# Tuning a nanobody against MJ1205

The starting design is a 117-residue nanobody that rests against UPF0058 protein MJ1205, from Methanococcales, using its framework, CDR2 and CDR3. All structures and binding effects described here come from prediction, with no laboratory measurement behind them.

The target sequence: MHKDELIQLHQLLIYLRKYIEKKYNCDNNEFKEYDELNIYPHHIHRTKAEHIYTIFLLSSIIAKILSDNGKIPRSVSNLLRVSGEKIKKEIQRKRCKIKNTNT

The starting nanobody: QVQLVESGGGLVQSGDSLRLSCTASGRTSSLSDMGWYRQAPGKRRELVADISRGGSPNYADSVKGRFTISRDNTKDTVYLQMNSLKPEDTAVYYCNANGLKLFEMYWGKGTQVTVSS

Predicted starting complex, target first:
């Protein structure tokens, strides 16, 4: 998948987040973990892997809200979370490898 | 094709305990998570607790420390022990079971729990 297609998907999920927040009165810190990353669709200089991670994380949070409201199984949110964590570990491993190679 | 039958609901006073049971029948080997949701009048159905086939429980914040979920896979039965009940726990409690297929969900008909002050 091309990076611009991932950014478009990431933007769609932001619109879905806003709909879900309104429908289910998500006034609390449901999206705090996502917001703390500071990776949004307009950050076109962030890596493809970073956008993929945020897509999985954001999707898992939305799915958790839906599952808490009995709309979908909790396993959907869990599967999305697991997929995101695999990408996160790969991002961290690449950052560590680059640092060690330069020193 | 799974049927879920709840039992154990009723009218109790604040501070009392109740134990809900839900037994699954049919193709129960295809079930993964089982659990409980509740719906009070005028409110959305909300998760109370669920438990994986392996016995890992998950609780809503509002019931942590008061409710305990457990599961007997040999009887295909899930239990909800509800202690220190409050009027806010008044709701219809629905048993839920998820299948192995993505988005496959089964529901019981619900059992009324009423907690008077």
């Amino acid at each position: 998948m091309h990076k611009d297609e991932l950014i478009q998907l990431h933007q769609l999920l932001i619109y879905l987040r806003k709909y879900i927040e309104k429908k289910y009165n998500c006034d609390n810190n449901e999206f705090k973990e996502y917001d703390e990353l500071n990776i949004y669709p307009h950050h076109i200089h962030r890596t493809k892997a970073e956008h993929i991670y945020t897509i999985f994380l954001l999707s898992s949070i939305i799915a958790k809200i839906l599952s808490d409201n009995g709309k979908i199984p909790r396993s959907v949110s869990n599967l999305l979370r697991v997929s995101g964590e695999k990408i996160k570990k790969e991002i961290q491993r690449k950052r560590c490898k680059i640092k060690n190679t330069n020193t | 094709q799974v049927q879920l039958v709840e039992s154990g609901g009723g009218l109790v006073q604040s501070g009392d305990s109740l134990r809900l049971s839900c037994t699954a029948s049919g193709r129960t080997s295809s079930l993964s998570d089982m659990g409980w949701y509740r719906q009070a009048p005028g409110k959305r159905r909300e998760l109370v607790a669920d438990i994986s086939r392996g016995g890992s429980p998950n609780y809503a914040d509002s019931v942590k420390g008061r409710f305990t979920i457990s599961r007997d896979n040999t009887k295909d039965t899930v239990y909800l022990q509800m202690n220190s009940l409050k009027p806010e726990d008044t709701a219809v409690y629905y048993c839920n079971a998820n299948g192995l297929k993505l988005f496959e969900m089964y529901w019981g008909k619900g059992t009324q729990v009423t907690v008077s002050s």

Residues are numbered sequentially along each chain, with no antibody numbering scheme.

The binder's framework residues R44, Y37 and L47 hydrogen-bond to the target backbone at K23, S67 and D68, respectively. Beyond these helical positions lies a target loop, G70 to P73, which leads into a helix carrying R74, S75, V76 and L79. The binder's Y37 and W107 lie against G70, CDR3 covers I72, P73 and V76, and CDR2 meets R74.

Each trial alters the incumbent, the best design so far, and is compared with it.

## CDR3 and the target loop

What does L102F+E104M do to CDR3? Predicted binding is weaker. The binder's L102 rests on target V76, while E104 only grazes target P73. The variant has no reliable pose, so its new contacts are unknown. A rigid ring may suit the small valine less well than leucine does, but losing the acid at 104 could also matter.

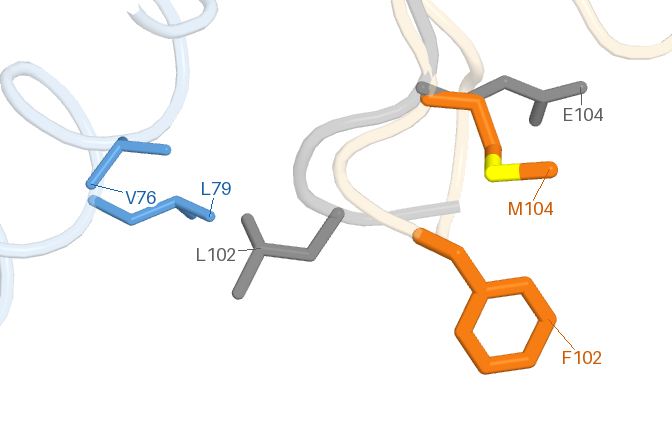
L102F+E104M near target V76 and L79, with old side chains in gray, new ones in orange and target residues in blue. Here and below, any dashes link polar atoms that lie close in one sampled model; the text follows the consensus of the predictions, so the two can differ.

How does D50Y+M105R fare across CDR2 and CDR3? It is expected to hurt badly. In the incumbent, D50 forms a salt bridge with target R74, and M105 lies on target I72 and P73. The variant puts a bulky ring in place of the acid and a charge against a nonpolar patch. Either could explain why no convincing pose emerges.

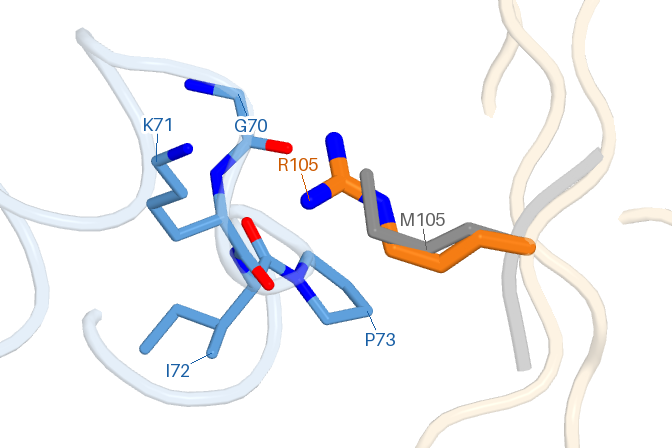
M105R, with the variant laid onto the earlier design's pose, beside target G70, K71, I72 and P73.

What about M105F alone? Predicted binding is much weaker, and the binder's placement becomes uncertain. Phenylalanine is hydrophobic like methionine, so greasiness is evidently not enough. Methionine's slim, flexible chain probably follows the contour of target I72 and P73 in a way a flat ring cannot.

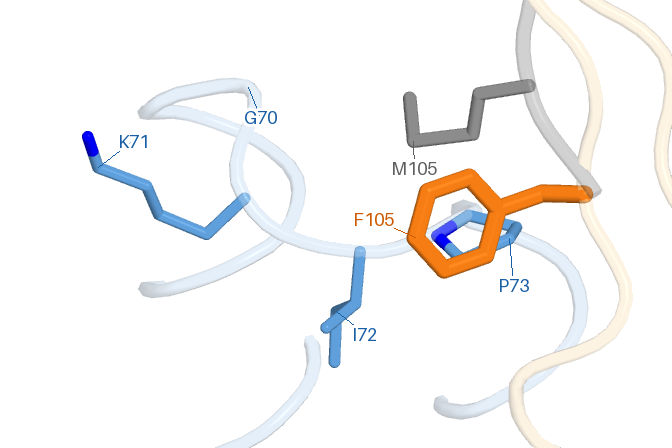
M105F beside the target loop, G70 to P73.

And N98D+M105V, both in CDR3? The pair is expected to hurt severely, leaving no dependable pose. Both original residues touch target P73. Aspartate adds a charge there, while valine is shorter than methionine and branches close to the backbone. Valine may fail to reach the loop, though the two effects cannot be separated.

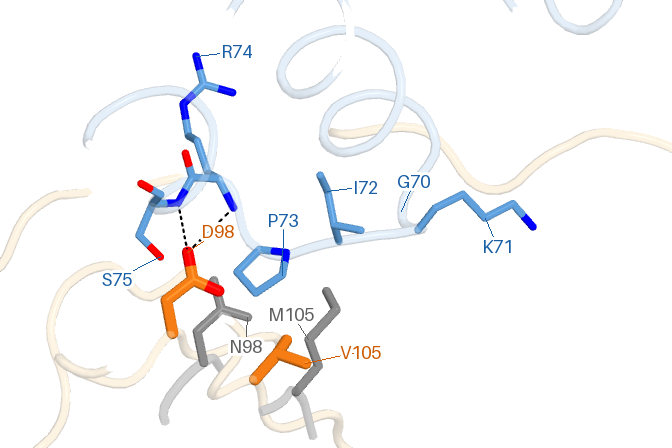
N98D+M105V alongside target residues G70 to S75.

## CDR2 and the target's R74

What happens with D50S on its own? Predicted binding weakens sharply, and no pose is trustworthy. The binder's D50 both leans on target R74 and pairs with its charge. Serine is neutral and smaller, so it plausibly gives up that pairing without offering any surface in exchange.

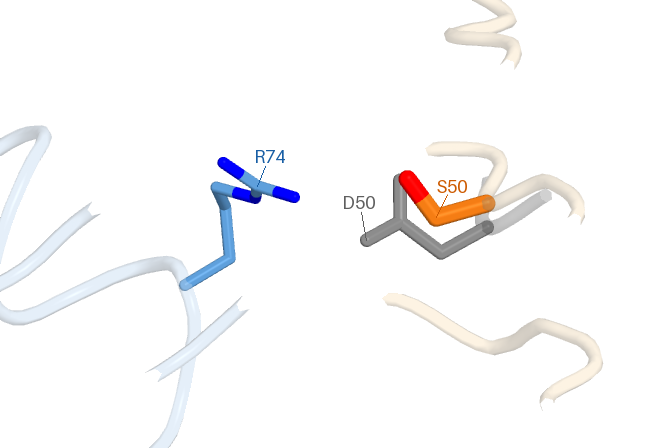
D50S next to target R74.

Does the picture differ with D50S+N58Y? This, too, is expected to hurt greatly. The binder's N58 also touches target R74, and a tyrosine could in principle stack against an arginine. With the pose again unresolved, there is no sign that the ring makes up for serine at 50.

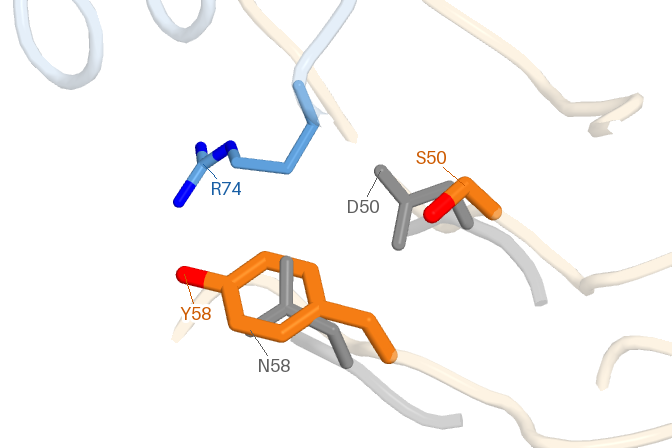
D50S+N58Y around target R74.

## CDR1 and the edge of CDR3

What comes of S32G, in CDR1? Predicted binding is stronger, and this variant becomes the incumbent. Neither serine nor glycine keeps a steady contact with the target, so the contacts do not explain the gain. Glycine allows backbone angles that other residues resist and may help the loop settle.

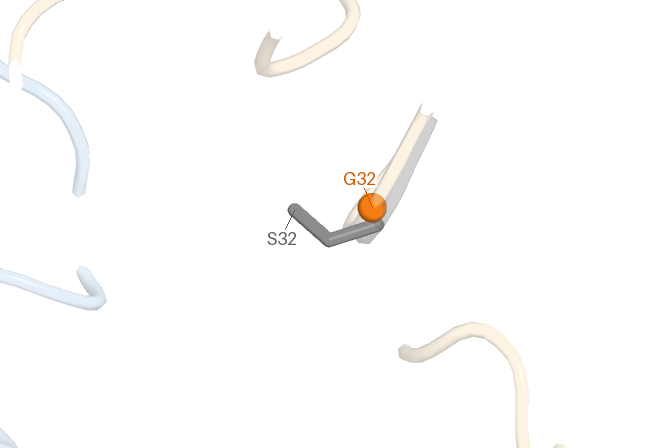
S32G, with no target residue close enough to be drawn.

How does N98G+F103L compare? Predicted binding is about the same, so the incumbent stays. Glycine at 98 gives up the contact with target P73. Where F103 lies on target I72 and V76, leucine only brushes P73 and V76. Why these thinner contacts cost so little is unclear.

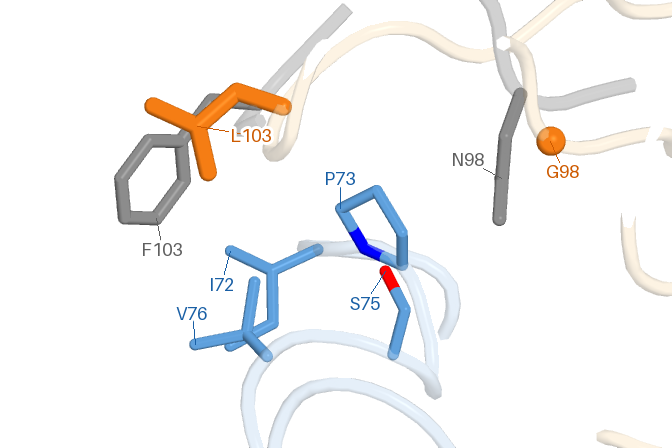
N98G+F103L near target I72, P73, S75 and V76.

## Side-chain shape at binder positions 50 and 105

Where does D50E lead? It is expected to hurt a great deal. Aspartate makes a salt bridge with target R74, and glutamate carries the same charge, yet the variant cannot be placed with confidence. The extra carbon may leave the acid awkwardly positioned.

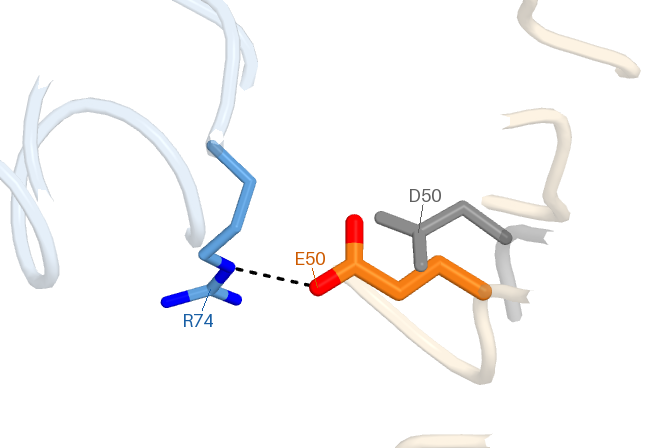
D50E next to target R74.

Is M105L any different? Predicted binding is again far weaker, with no settled pose. Leucine is a standard substitute for methionine, similar in size and just as nonpolar, but it is forked. That strengthens the inference that target I72 and P73 suit an unbranched chain.

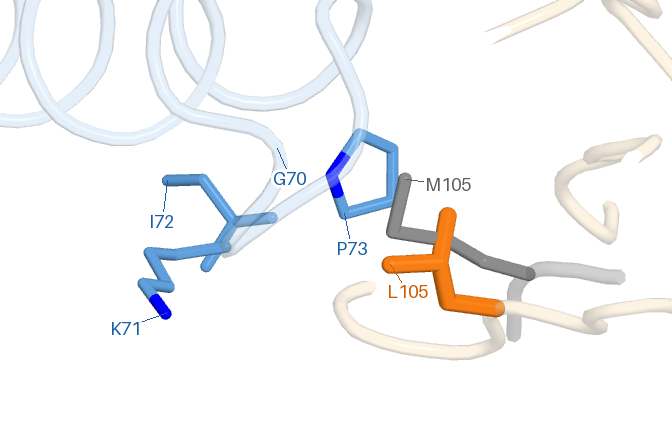
M105L beside target G70, K71, I72 and P73.

What is the effect of L102E+M105A? The combination is expected to hurt heavily and yields no credible pose. Glutamate replaces the leucine on target V76 with a charge, and alanine removes most of the side chain covering target I72 and P73. Both probably erode hydrophobic contact, in unknown shares.

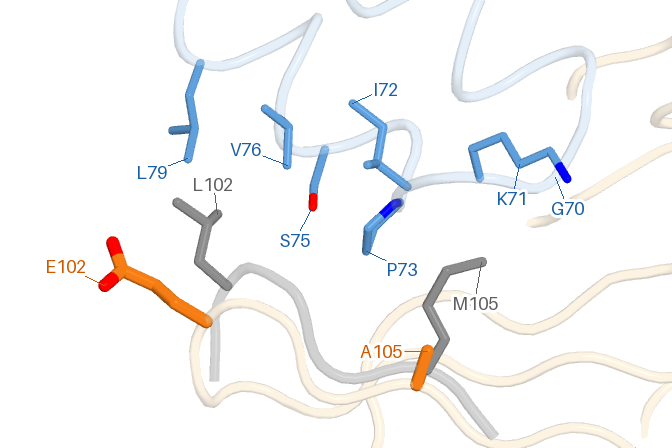
L102E+M105A, with the variant laid onto the earlier design's pose, near the target loop, S75, V76 and L79.

## Around the start of the target's R74 helix

How does D33N+N98E turn out? It is expected to help, and it joins S32G in the new incumbent. The binder's E98 keeps the contact with target P73 and adds hydrogen bonds to S75 and the backbone of R74. N33 skims target R74 and S75, whereas D33 has no steady contact.

The first turn of a helix exposes backbone NH groups that welcome a carboxylate, and glutamate seems long enough to reach them. That is a plausible source of the gain, although neither change is tested alone.

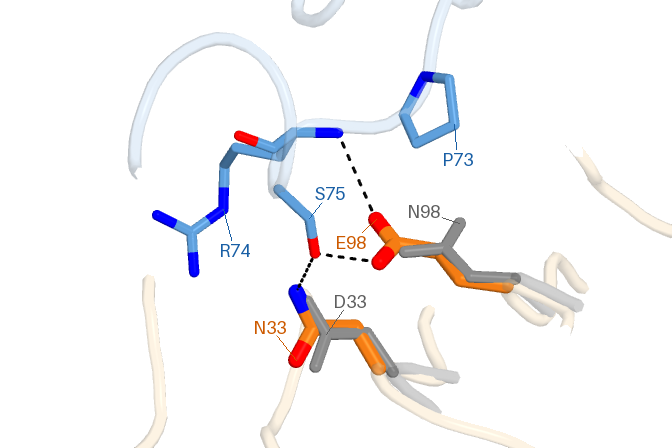
D33N+N98E beside target P73, R74 and S75.

What follows from N33D+D50N? Predicted binding is weaker. Back as aspartate, binder position 33 loses its light touch on the target. N50 cannot form the salt bridge and hardly meets target R74, and the binder's N58 loses its contact there too. Looser packing around the arginine may contribute, as may the reversal at 33.

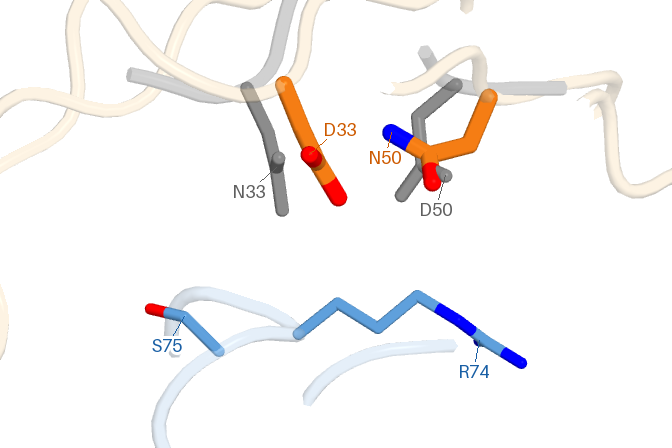
N33D+D50N near target R74 and S75.

How about N58W+M105F? Predicted binding is far weaker, and the pose is uncertain. The changes put large rings where the binder meets target R74 and the I72 and P73 patch. Since M105F alone has a similarly large predicted cost on the starting design, little can be concluded about tryptophan at 58.

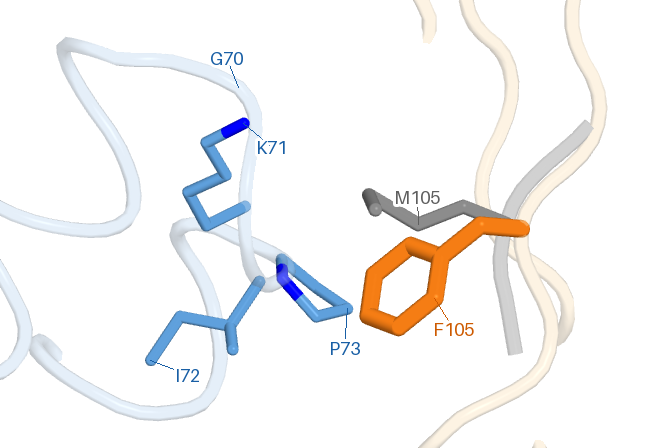
M105F, with the variant laid onto the earlier design's pose, beside target G70 to P73.

What does E98D+M105A bring? It is expected to hurt considerably, with no reliable pose to inspect. Aspartate may fall short of the hydrogen bonds E98 makes to target R74 and S75. Alanine would also leave target I72 and P73 less covered, which could be reason enough.

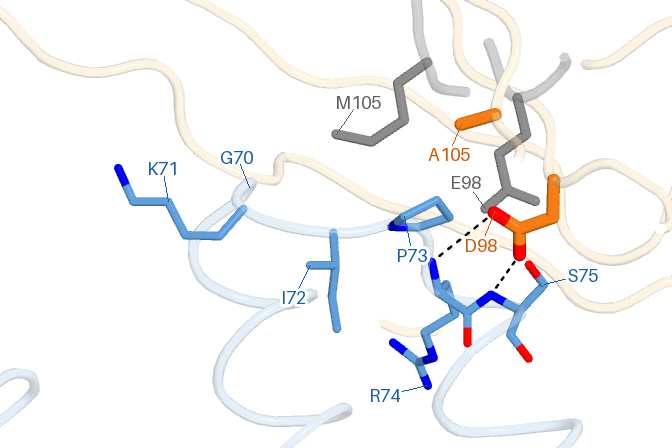
E98D+M105A alongside target residues G70 to S75.

## The helix surface, from target R74 to L79

How does CDR3 respond to L102Y+F103I? Predicted binding is weaker. In the incumbent, L102 sits on target V76 and L79, and F103 on target I72 and V76. Neither replacement holds a steady contact. Tyrosine may be too bulky and polar for this patch, or isoleucine the wrong shape.

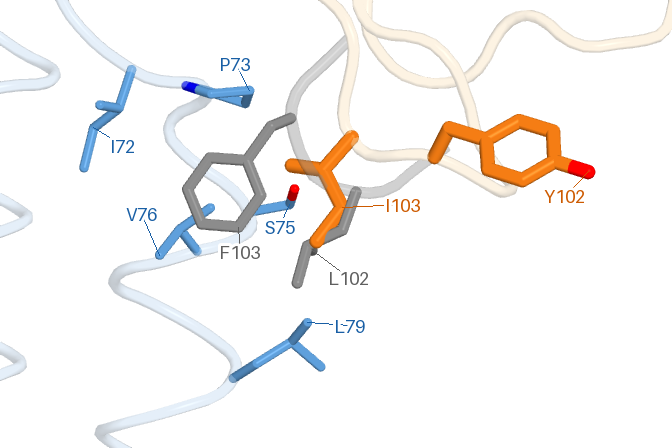
L102Y+F103I near target I72, P73, S75, V76 and L79.

And D50E+L102H? The pair is expected to hurt substantially. This time E50 does contact target R74 and form the salt bridge, but the binder's N58 loses R74. The more polar H102 leaves target V76 and L79, and the binder's F103 slips off target I72. A salt bridge evidently does not guarantee good packing around it.

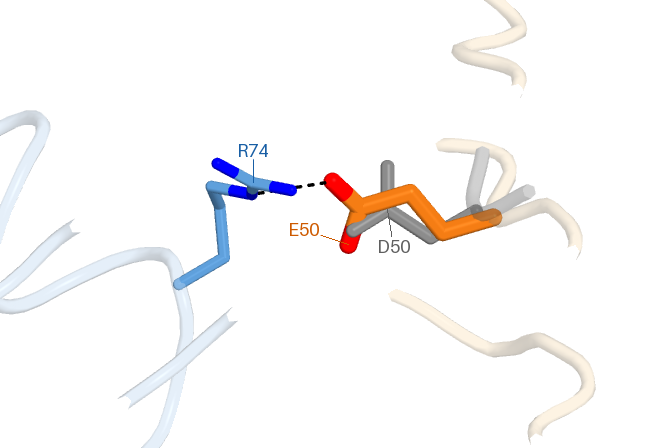
D50E beside target R74.

What does N33E do by itself? Predicted binding is much weaker. N33 lightly touches target R74 and S75, while E33 grazes only R74, too small a difference to explain the result. One possibility is that a long acidic side chain interferes with the binder's own E98, which meets the same target residues.

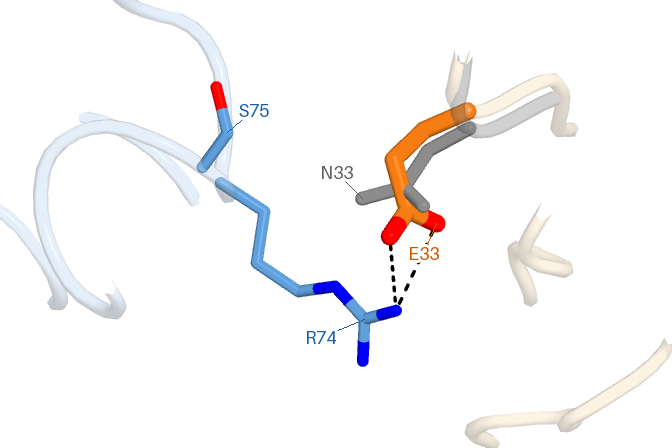
N33E near target R74 and S75.

What happens with D50L+N58L in CDR2? Predicted binding is stronger, and the variant becomes the incumbent. The salt bridge disappears, but both leucines lie against target R74. Arginine has a hydrocarbon stem and a flat head that nonpolar groups can cover, and leucine is cheaper than aspartate to take out of water. Snug packing may therefore replace charge pairing here, though neither leucine can be credited separately.

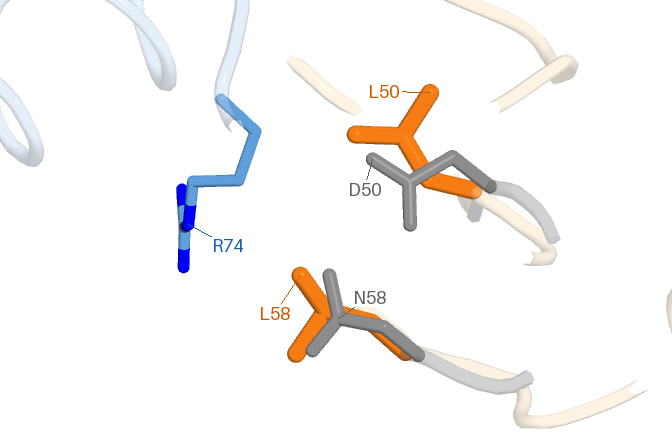
D50L+N58L around target R74.

## The resulting interface

The best design carries S32G+D33N+D50L+N58L+N98E. Its interface is modelled with confidence, and its predicted binding is much stronger than that of the starting design.

Its sequence: QVQLVESGGGLVQSGDSLRLSCTASGRTSSLGNMGWYRQAPGKRRELVALISRGGSPLYADSVKGRFTISRDNTKDTVYLQMNSLKPEDTAVYYCNAEGLKLFEMYWGKGTQVTVSS

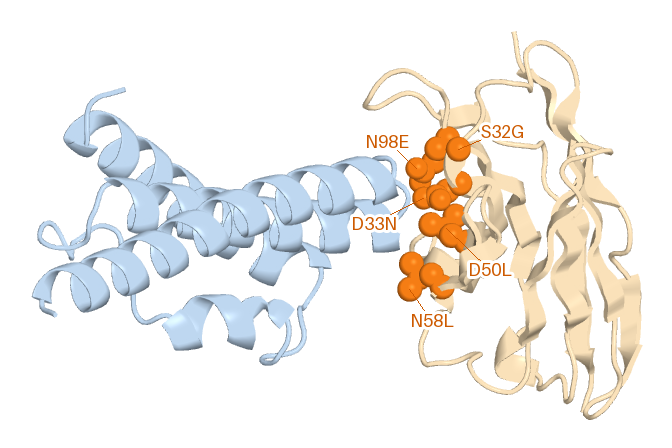
The whole final complex, with the target in pale blue, the binder in pale orange and side chains that differ from the start as orange spheres.

## What MJ1205 wants from a binder

The predictions favor nonpolar cover for the target's loop and adjoining helix. Binder M105, which ends up on target K71, I72 and P73, looks especially hard to replace: every variant that changes it has much weaker predicted binding, including the single swaps to leucine and phenylalanine. L102 suits target V76 and L79, and variants with a ring or an acid there all fare worse, though always with a second change. F103 covers target I72 and V76, with leucine tolerated alongside N98G.

Around target R74, the predictions favor leucines at binder positions 50 and 58 together, even over the original salt bridge. Serine and glutamate at 50 are best avoided, and variants with tyrosine or asparagine there also lose ground. At the start of that helix, the favored combination is E98, hydrogen-bonding to target S75 and the backbone of R74 and S75, with asparagine at binder position 33, where glutamate is expected to hurt badly. Glycine at 32 is expected to help without steadily touching the target.

The binder's Y37, R44, L47 and W107 make the same contacts at the end as at the start, but no trial tests alternatives. Elsewhere, the predictions favor side chains that match the shape of their site, and a similar charge or hydrophobicity does not make a swap safe.